# Substitutions in a minibinder directed at competence protein ComK

The target is competence protein ComK from Bacillus aquiflavi.

Target sequence: MVVKENYLISTSTMGLKEALHPEYETIIYDQKGTYYSKKKAVDLLNEACILKDGADYSGKVKAIRTVLEYTKKTPLIISLQESIYTFPTKSPDHFDCRWVFPQHIYKYDDKNGKNRVIFNNGEQFDINCSPYTFRKQWYRSSHCIIYYSKPSKIQIVVKE

Starting binder sequence: MRRYRRSEIEEVAKRVDLSFVEELMSYFKIGSRYYTALSIIRQMILEPDGEGELEEELGKLKVEILEKALASKEKSLRELVEDMLS

Computed backbone of the complex, before any changes:
Amino acid sequence: MVVKENYLISTSTMGLKEALHPEYETIIYDQKGTYYSKKKAVDLLNEACILKDGADYSGKVKAIRTVLEYTKKTPLIISLQESIYTFPTKSPDHFDCRWVFPQHIYKYDDKNGKNRVIFNNGEQFDINCSPYTFRKQWYRSSHCIIYYSKPSKIQIVVKE
Amino acid sequence: MRRYRRSEIEEVAKRVDLSFVEELMSYFKIGSRYYTALSIIRQMILEPDGEGELEEELGKLKVEILEKALASKEKSLRELVEDMLS
């Protein structure tokens, strides 16, 4: 068990899950490893919103609700510049609400009794909402990025 | 550089497969507009769900991506798409 007292959500954050532990609130799935935090997922998200983009969680949620009318299980753009965004699997006030960072999804597998994300690094993350809800949330969060990004600002990676 | 008609680009967009999508994705920053659109297209290829409520919007984005690639200063990206058009 690796504990992070001051974990900051970053470009390497892939998922947040309930810890169900006497001392810890959140399990963090990061490209670098799996960590435990005493902070609730919403508190981790709020701190990242403030530090990376200068607006808190509540303000960012209200903006998406106003502009795109996604009023329940609202997706969150933590930093458009760093391409850090996420969606919840359930209402954020539920103890078992999980957060998935779509930029890290390789595929979502709901066949043969499975209900899980496979991340680009091969790690698996179990999903606790219906496949319909998961796809809806994934598509809604992706639409948030597409809506707010401009074609003229697209960065093409130079290959050698 | 040859200029291509919109209809030619639209026909290529209908033929994209997994390997082409994954190579295209490597040219865009993870989580950016086009990377995000391509990741959903990849999911539809990998795990077809029979119905995509974003199908029309993704179709437009495919064309937008191909046009952007053909106009790119990055030669390997242009050639990737031009090979599909030839």

All structures and outcomes described here are computed predictions, and none has been tested experimentally.

1. The first mutant combines Y34I and L77T. In the starting binder, Tyr34 packs against target Ile154 and Leu77 against target Ile156. The pair is predicted to be harmful to binding. The binder shifts, Ile34 settles on target Ile146, and Thr77 finds no lasting partner. Smaller side chains probably cover the two original isoleucines less well, and the starting design remains the parent sequence.

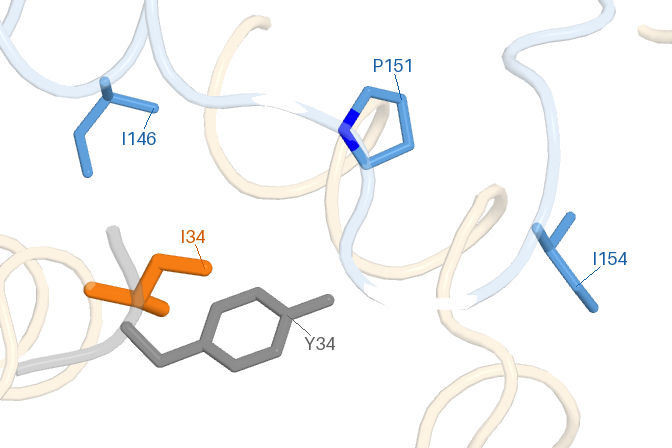
Y34I near target Ile146, Pro151 and Ile154, with the old side chain in gray, the new one in orange and target residues in blue. Each close-up shows one of several predicted models, with close polar atoms joined by dashes; the description keeps to bonds found in a majority of the models.

2. Y35E replaces a tyrosine that grazes target Gln103 and Asn120, and L54G a loop leucine resting on target Tyr139. Predicted binding deteriorates sharply. No reliable bound arrangement emerges, so new contacts cannot be assigned. Glycine may both remove nonpolar cover and loosen the loop, although the added charge could also contribute.

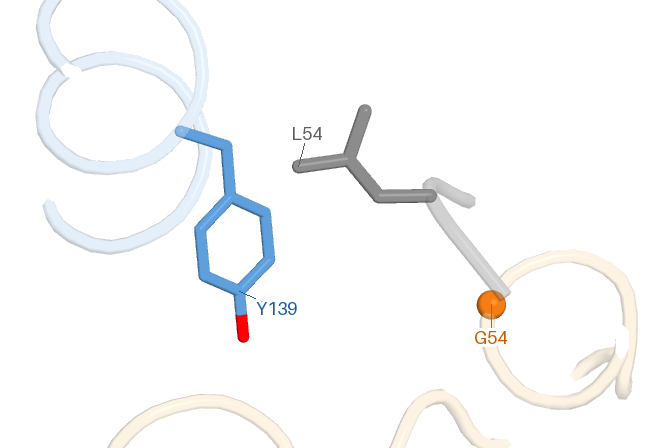
L54G beside target Tyr139, with the mutant superimposed on the parent's pose.

3. R42Q, S72A and E74D are made together. Binder Arg42 hydrogen-bonds to the backbone of target Ile105 and lies against Tyr106, while binder Ser72 and Glu74 only skim the region around target Ile156. With these substitutions, the binder is expected to grip far more loosely than the parent sequence does. Its position becomes uncertain, perhaps because glutamine lacks the reach and charge of arginine.

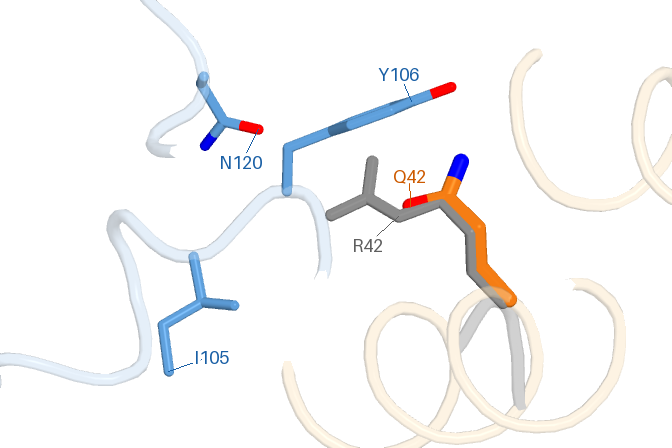
R42Q near target Ile105, Tyr106 and Asn120, overlaid on the parent's pose.

4. K29P replaces a loop lysine hydrogen-bonded to the backbone of target Gln81, and E53I a glutamate at the edge of target Lys136. As modeled, the pair appears to impair binding severely. Pro29 merely brushes target Ile154, Gln155 and Val157, Ile53 has no stable contact, and binder Arg42 loses its backbone bond. The rigid proline may reshape its loop and so disturb contacts elsewhere.

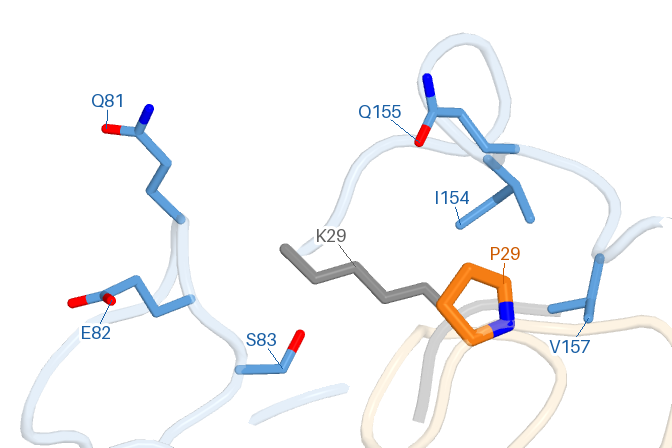
K29P among target Gln81, Ser83, Ile154, Gln155 and Val157.

5. S32Y enlarges a serine lying loosely by target Ser83 and Ile145. It accompanies Q43M, at a glutamine that packs against target Lys107, Tyr108 and Trp138 and hydrogen-bonds to the Tyr108 backbone. Relative to the parent sequence, predicted binding deteriorates greatly. The complex has no well-defined arrangement. Methionine cannot replace the amide's hydrogen bond, and tyrosine may crowd the loop.

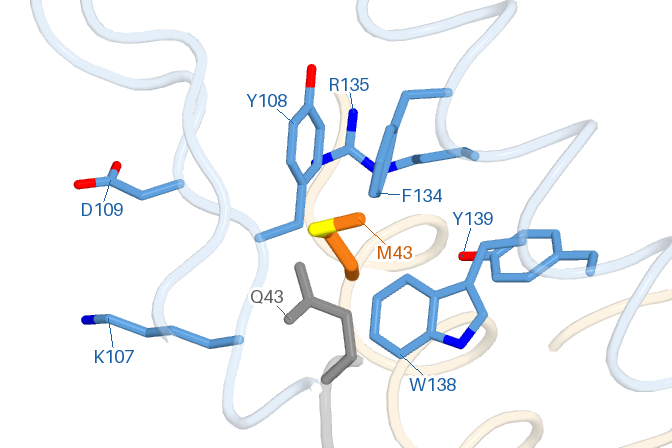
Q43M near target Lys107, Tyr108 and Trp138, superimposed on the parent's pose.

6. G31A alters a loop glycine lightly touching target Ser83, Tyr85, Gln103 and Ile145. E47D shortens a glutamate that forms a salt bridge with target Lys107 and rests on Lys111, close to Asp109 and Asp110. The combination is predicted to be very harmful to binding. The binder cannot be placed reliably. Aspartate may reach the lysines poorly while still feeling the nearby negative charges, or the loop may need glycine's flexibility.

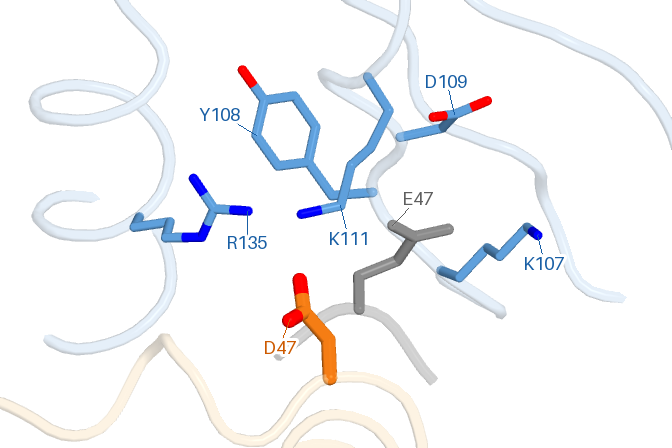
E47D near target Lys107, Asp109 and Lys111, overlaid on the parent's pose.

7. T36V, I40F and I45L all fall in the binder's third helix. Thr36 hydrogen-bonds to target Tyr85 and touches Ser142, Ile40 packs against target Tyr139 and Ser142, and Ile45 has no regular partner. Predicted binding improves, and this mutant becomes the parent sequence. In a shifted pose, Val36 meets target Tyr85, Pro102, Gln103 and Ile145, Phe40 lies against target Trp138 and Tyr139, and Leu45 stays unengaged. Binder Tyr34 also gains target Ile146 and Ser149. Better nonpolar packing plausibly outweighs the hydrogen bonds given up, though no substitution can be credited alone.

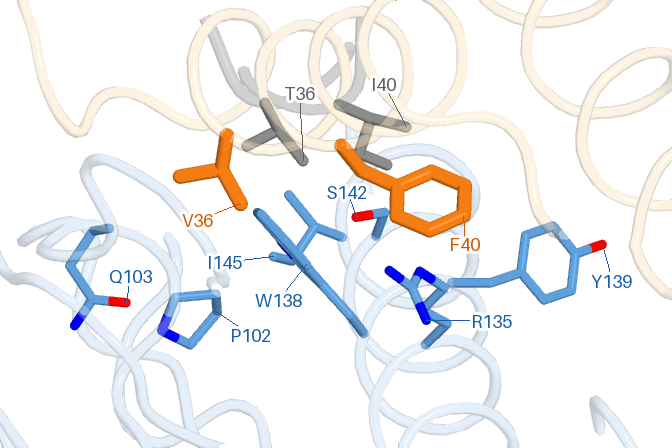
T36V and I40F with target Pro102, Gln103, Trp138, Tyr139 and Ile145.

8. R42E and S72D both introduce negative charge. In the new parent sequence, Arg42 only grazes target Tyr106, and Ser72 packs against target Ile154. The mutant is expected to hold the target much more loosely than its parent does. Glu42 makes no persistent contact, Asp72 moves to target Pro151, and binder Glu74 and Leu77 lose contacts with target Ile156 and Ile154, respectively. A carboxylate may be poorly suited to this nonpolar loop.

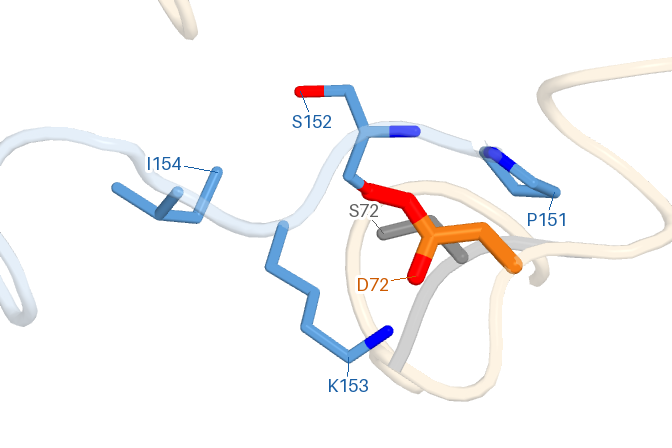
S72D beside target Pro151, Ser152, Lys153 and Ile154.

9. S26D, Y34W and A71R come next. Binder Ser26 hydrogen-bonds to target Lys159, Tyr34 spans target Ile146, Ser149 and Ile154, and Ala71 touches target Pro151. In the model, these substitutions appear to impair binding greatly. Asp26 lies against Lys159 without forming a salt bridge, Trp34 keeps the isoleucines but loses Ser149, and both Arg71 and binder Lys68 stop packing on Pro151. The bulkier residues may fit this stretch of the target less closely.

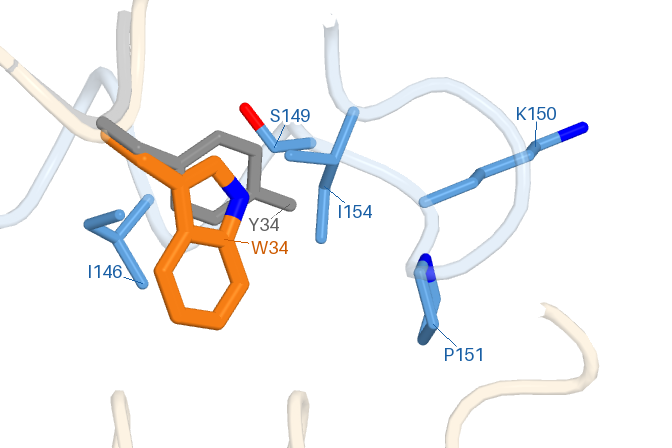
Y34W near target Ile146, Ser149, Pro151 and Ile154.

10. A69I and A71K lie in the binder's fourth helix, where Ala69 skims target Ile154 and Ala71 rests on target Pro151. Relative to the parent sequence, predicted binding improves, and both substitutions are carried forward. Ile69 still only skims Ile154, and Lys71 keeps the contact with Pro151, presumably through the nonpolar part of its side chain. Binder Arg33 gains target Ile145 while other contacts lapse, so the contacts do not clearly explain the gain.

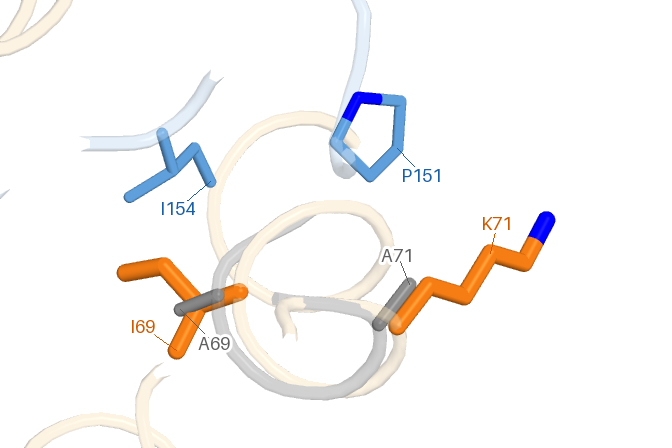
A71K and A69I beside target Pro151 and Ile154.

11. R42E, at the arginine grazing target Tyr106, is now paired with K71Y, at the lysine on target Pro151. The pair is predicted to be highly harmful to binding. Tyr71 has no steady partner, and Glu42 forms a salt bridge with target Lys150, which suggests a repositioned binder. Binder Ser26 and Tyr27 both release target Lys159. The new ion pair apparently cannot compensate for these losses.

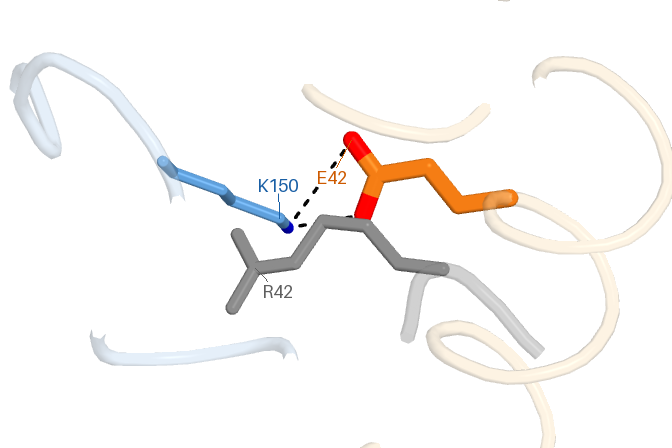
R42E beside target Lys150, with the parent binder superimposed on the mutant's pose.

12. F40R replaces the phenylalanine lying on target Trp138 and Tyr139, and E53P a loop glutamate resting on target Tyr132. Computed binding deteriorates markedly. No dependable pose is found. Arginine would bring positive charge into an aromatic patch close to target Arg135, and proline may distort the loop.

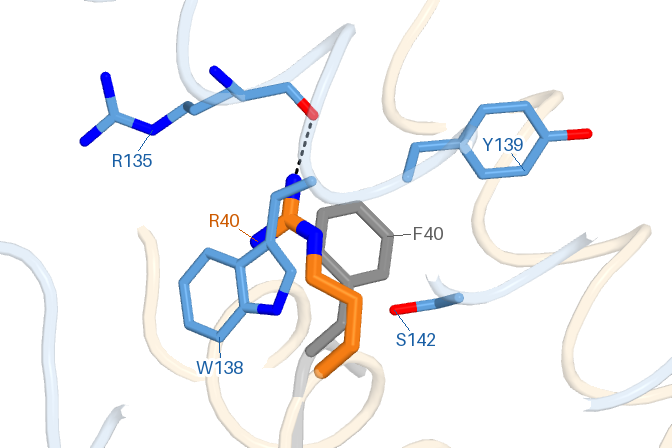
F40R near target Arg135, Trp138, Tyr139 and Ser142.

13. K29R, G31L and F40L are combined. Binder Lys29 now just brushes target Val157, Gly31 skims target Ser83, Tyr85 and Gln103, and Phe40 packs against target Trp138 and Tyr139. Once these substitutions are made, the predicted grip is far looser than the parent's. The binder's placement is again unresolved. Leucine offers less surface to the aromatic pair, but the starting design managed with isoleucine there, so the loop substitutions may matter as much.

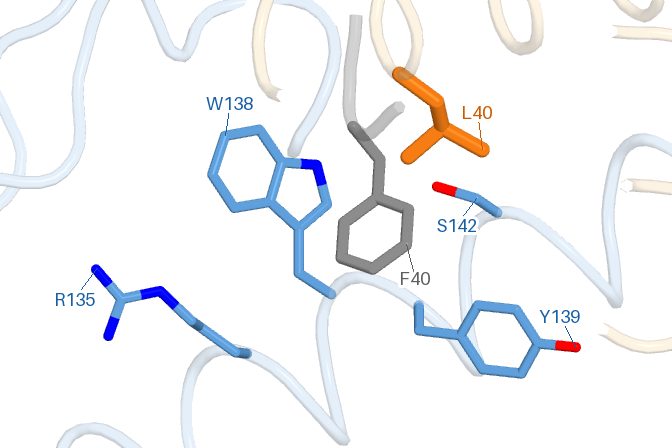
F40L near target Arg135, Trp138, Tyr139 and Ser142.

14. This mutant carries Y27I, G31Y and K68R. Binder Tyr27 packs against target Ile156 and Lys159 and pairs backbone to backbone with Val157, while Gly31 lies lightly by target Ser83. Binder Lys68 hydrogen-bonds to the backbone of target Ile146, Tyr147 and Ser149 and packs against Ile146 and Pro151. The modeled substitutions appear to impair binding. Ile27 disengages and Arg68 retains only Ile146, probably the main costs. Tyr31 makes a backbone hydrogen bond to Ser83, so bulk at this position does not always prevent docking.

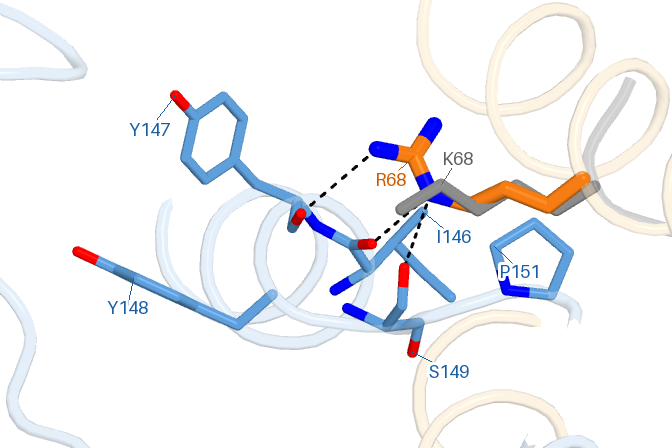
K68R near target Ile146, Tyr147, Ser149 and Pro151.

15. K68R, at the same backbone-binding lysine, is now joined by E57D and E74L. Binder Glu57 rests on target Tyr139, and Glu74 on target Ile154 and Ile156. Relative to the parent sequence, predicted binding deteriorates. Asp57 keeps Tyr139 and adds a salt bridge to target Lys136, while Leu74 keeps only Ile156. Arg68 preserves the hydrogen bonds this time but again leaves Pro151, and binder Leu61 leaves Ile146. Thinner nonpolar packing may outweigh the added charge pairing.

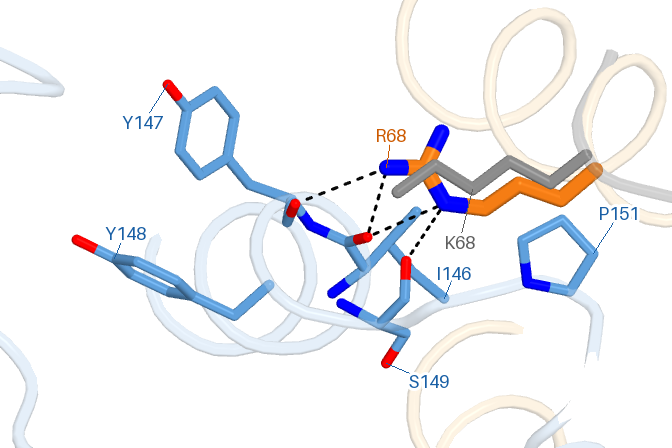
K68R with target Ile146, Tyr147, Tyr148, Ser149 and Pro151.

16. S26A alters the serine hydrogen-bonded to target Lys159, and S39L a serine at the margin of target Trp138. For binding, the pair is predicted to be largely inconsequential, and the parent sequence is kept. Ala26 only grazes target Val157, whereas Leu39 packs against target Ile105 and Trp138. The new packing may offset the lost bond, or neither may matter much.

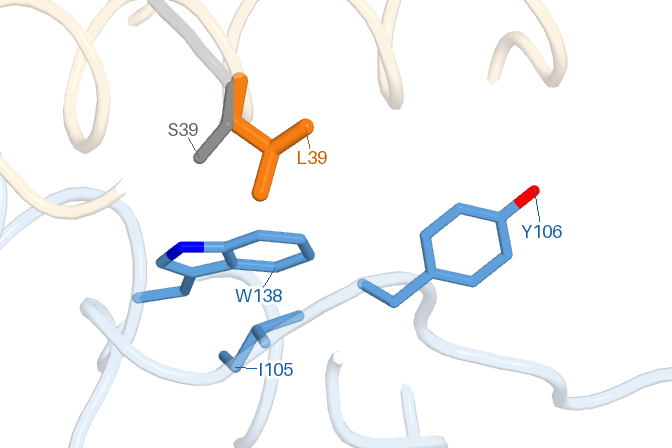
S39L beside target Ile105, Tyr106 and Trp138.

17. F28L, Y34K and L77F surround the target's terminal segment. Binder Phe28 brushes target Ile154, Gln155 and Val157, Tyr34 spans target Ile146, Ser149 and Ile154, and Leu77 packs against target Ile156. Predicted binding deteriorates steeply. All the new side chains converge on Ile154, and binder Ser26 and Tyr27 lose target Lys159. Concentrating on that isoleucine probably leaves Ile146 and Ile156 less well covered.

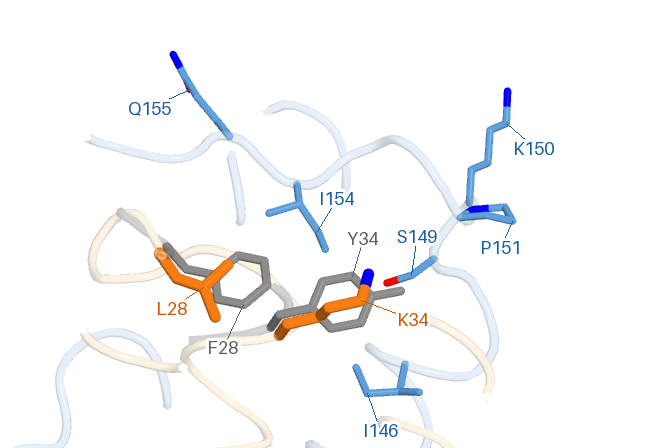
Y34K and F28L near target Ile146, Ser149, Ile154 and Gln155.

The best design overall is mutant 10, which carries T36V, I40F, I45L, A69I and A71K and is predicted to bind far better than the starting design.

Final binder sequence: MRRYRRSEIEEVAKRVDLSFVEELMSYFKIGSRYYVALSFIRQMLLEPDGEGELEEELGKLKVEILEKILKSKEKSLRELVEDMLS

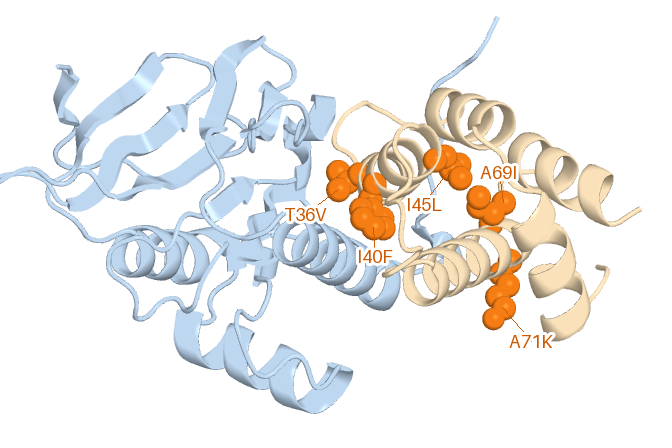
The final complex, with the target in pale blue, the binder in pale orange and the side chains that differ from the start as orange spheres.

The predictions favor a nonpolar center on the binder's third helix, with valine at position 36 against target Pro102 and Gln103 and phenylalanine at 40 against target Trp138 and Tyr139. Binder Tyr34, Leu61 and Ile65 cover target Ile146, and binder Tyr27 and Leu77 cover target Ile156. Around this packing, the preferred polar residues bond to the target's backbone, with binder Gln43 reaching Tyr108 and binder Lys68 reaching Ile146, Tyr147 and Ser149. Position 71 retains target Pro151 as alanine or lysine, but not as arginine or tyrosine.

The predictions disfavor replacing binder Gly31, Tyr34 or Arg42, putting charge at position 40, introducing proline at 29 or 53, and trading packing for a new salt bridge. Because every mutant combines several substitutions, these preferences remain inferences about individual positions.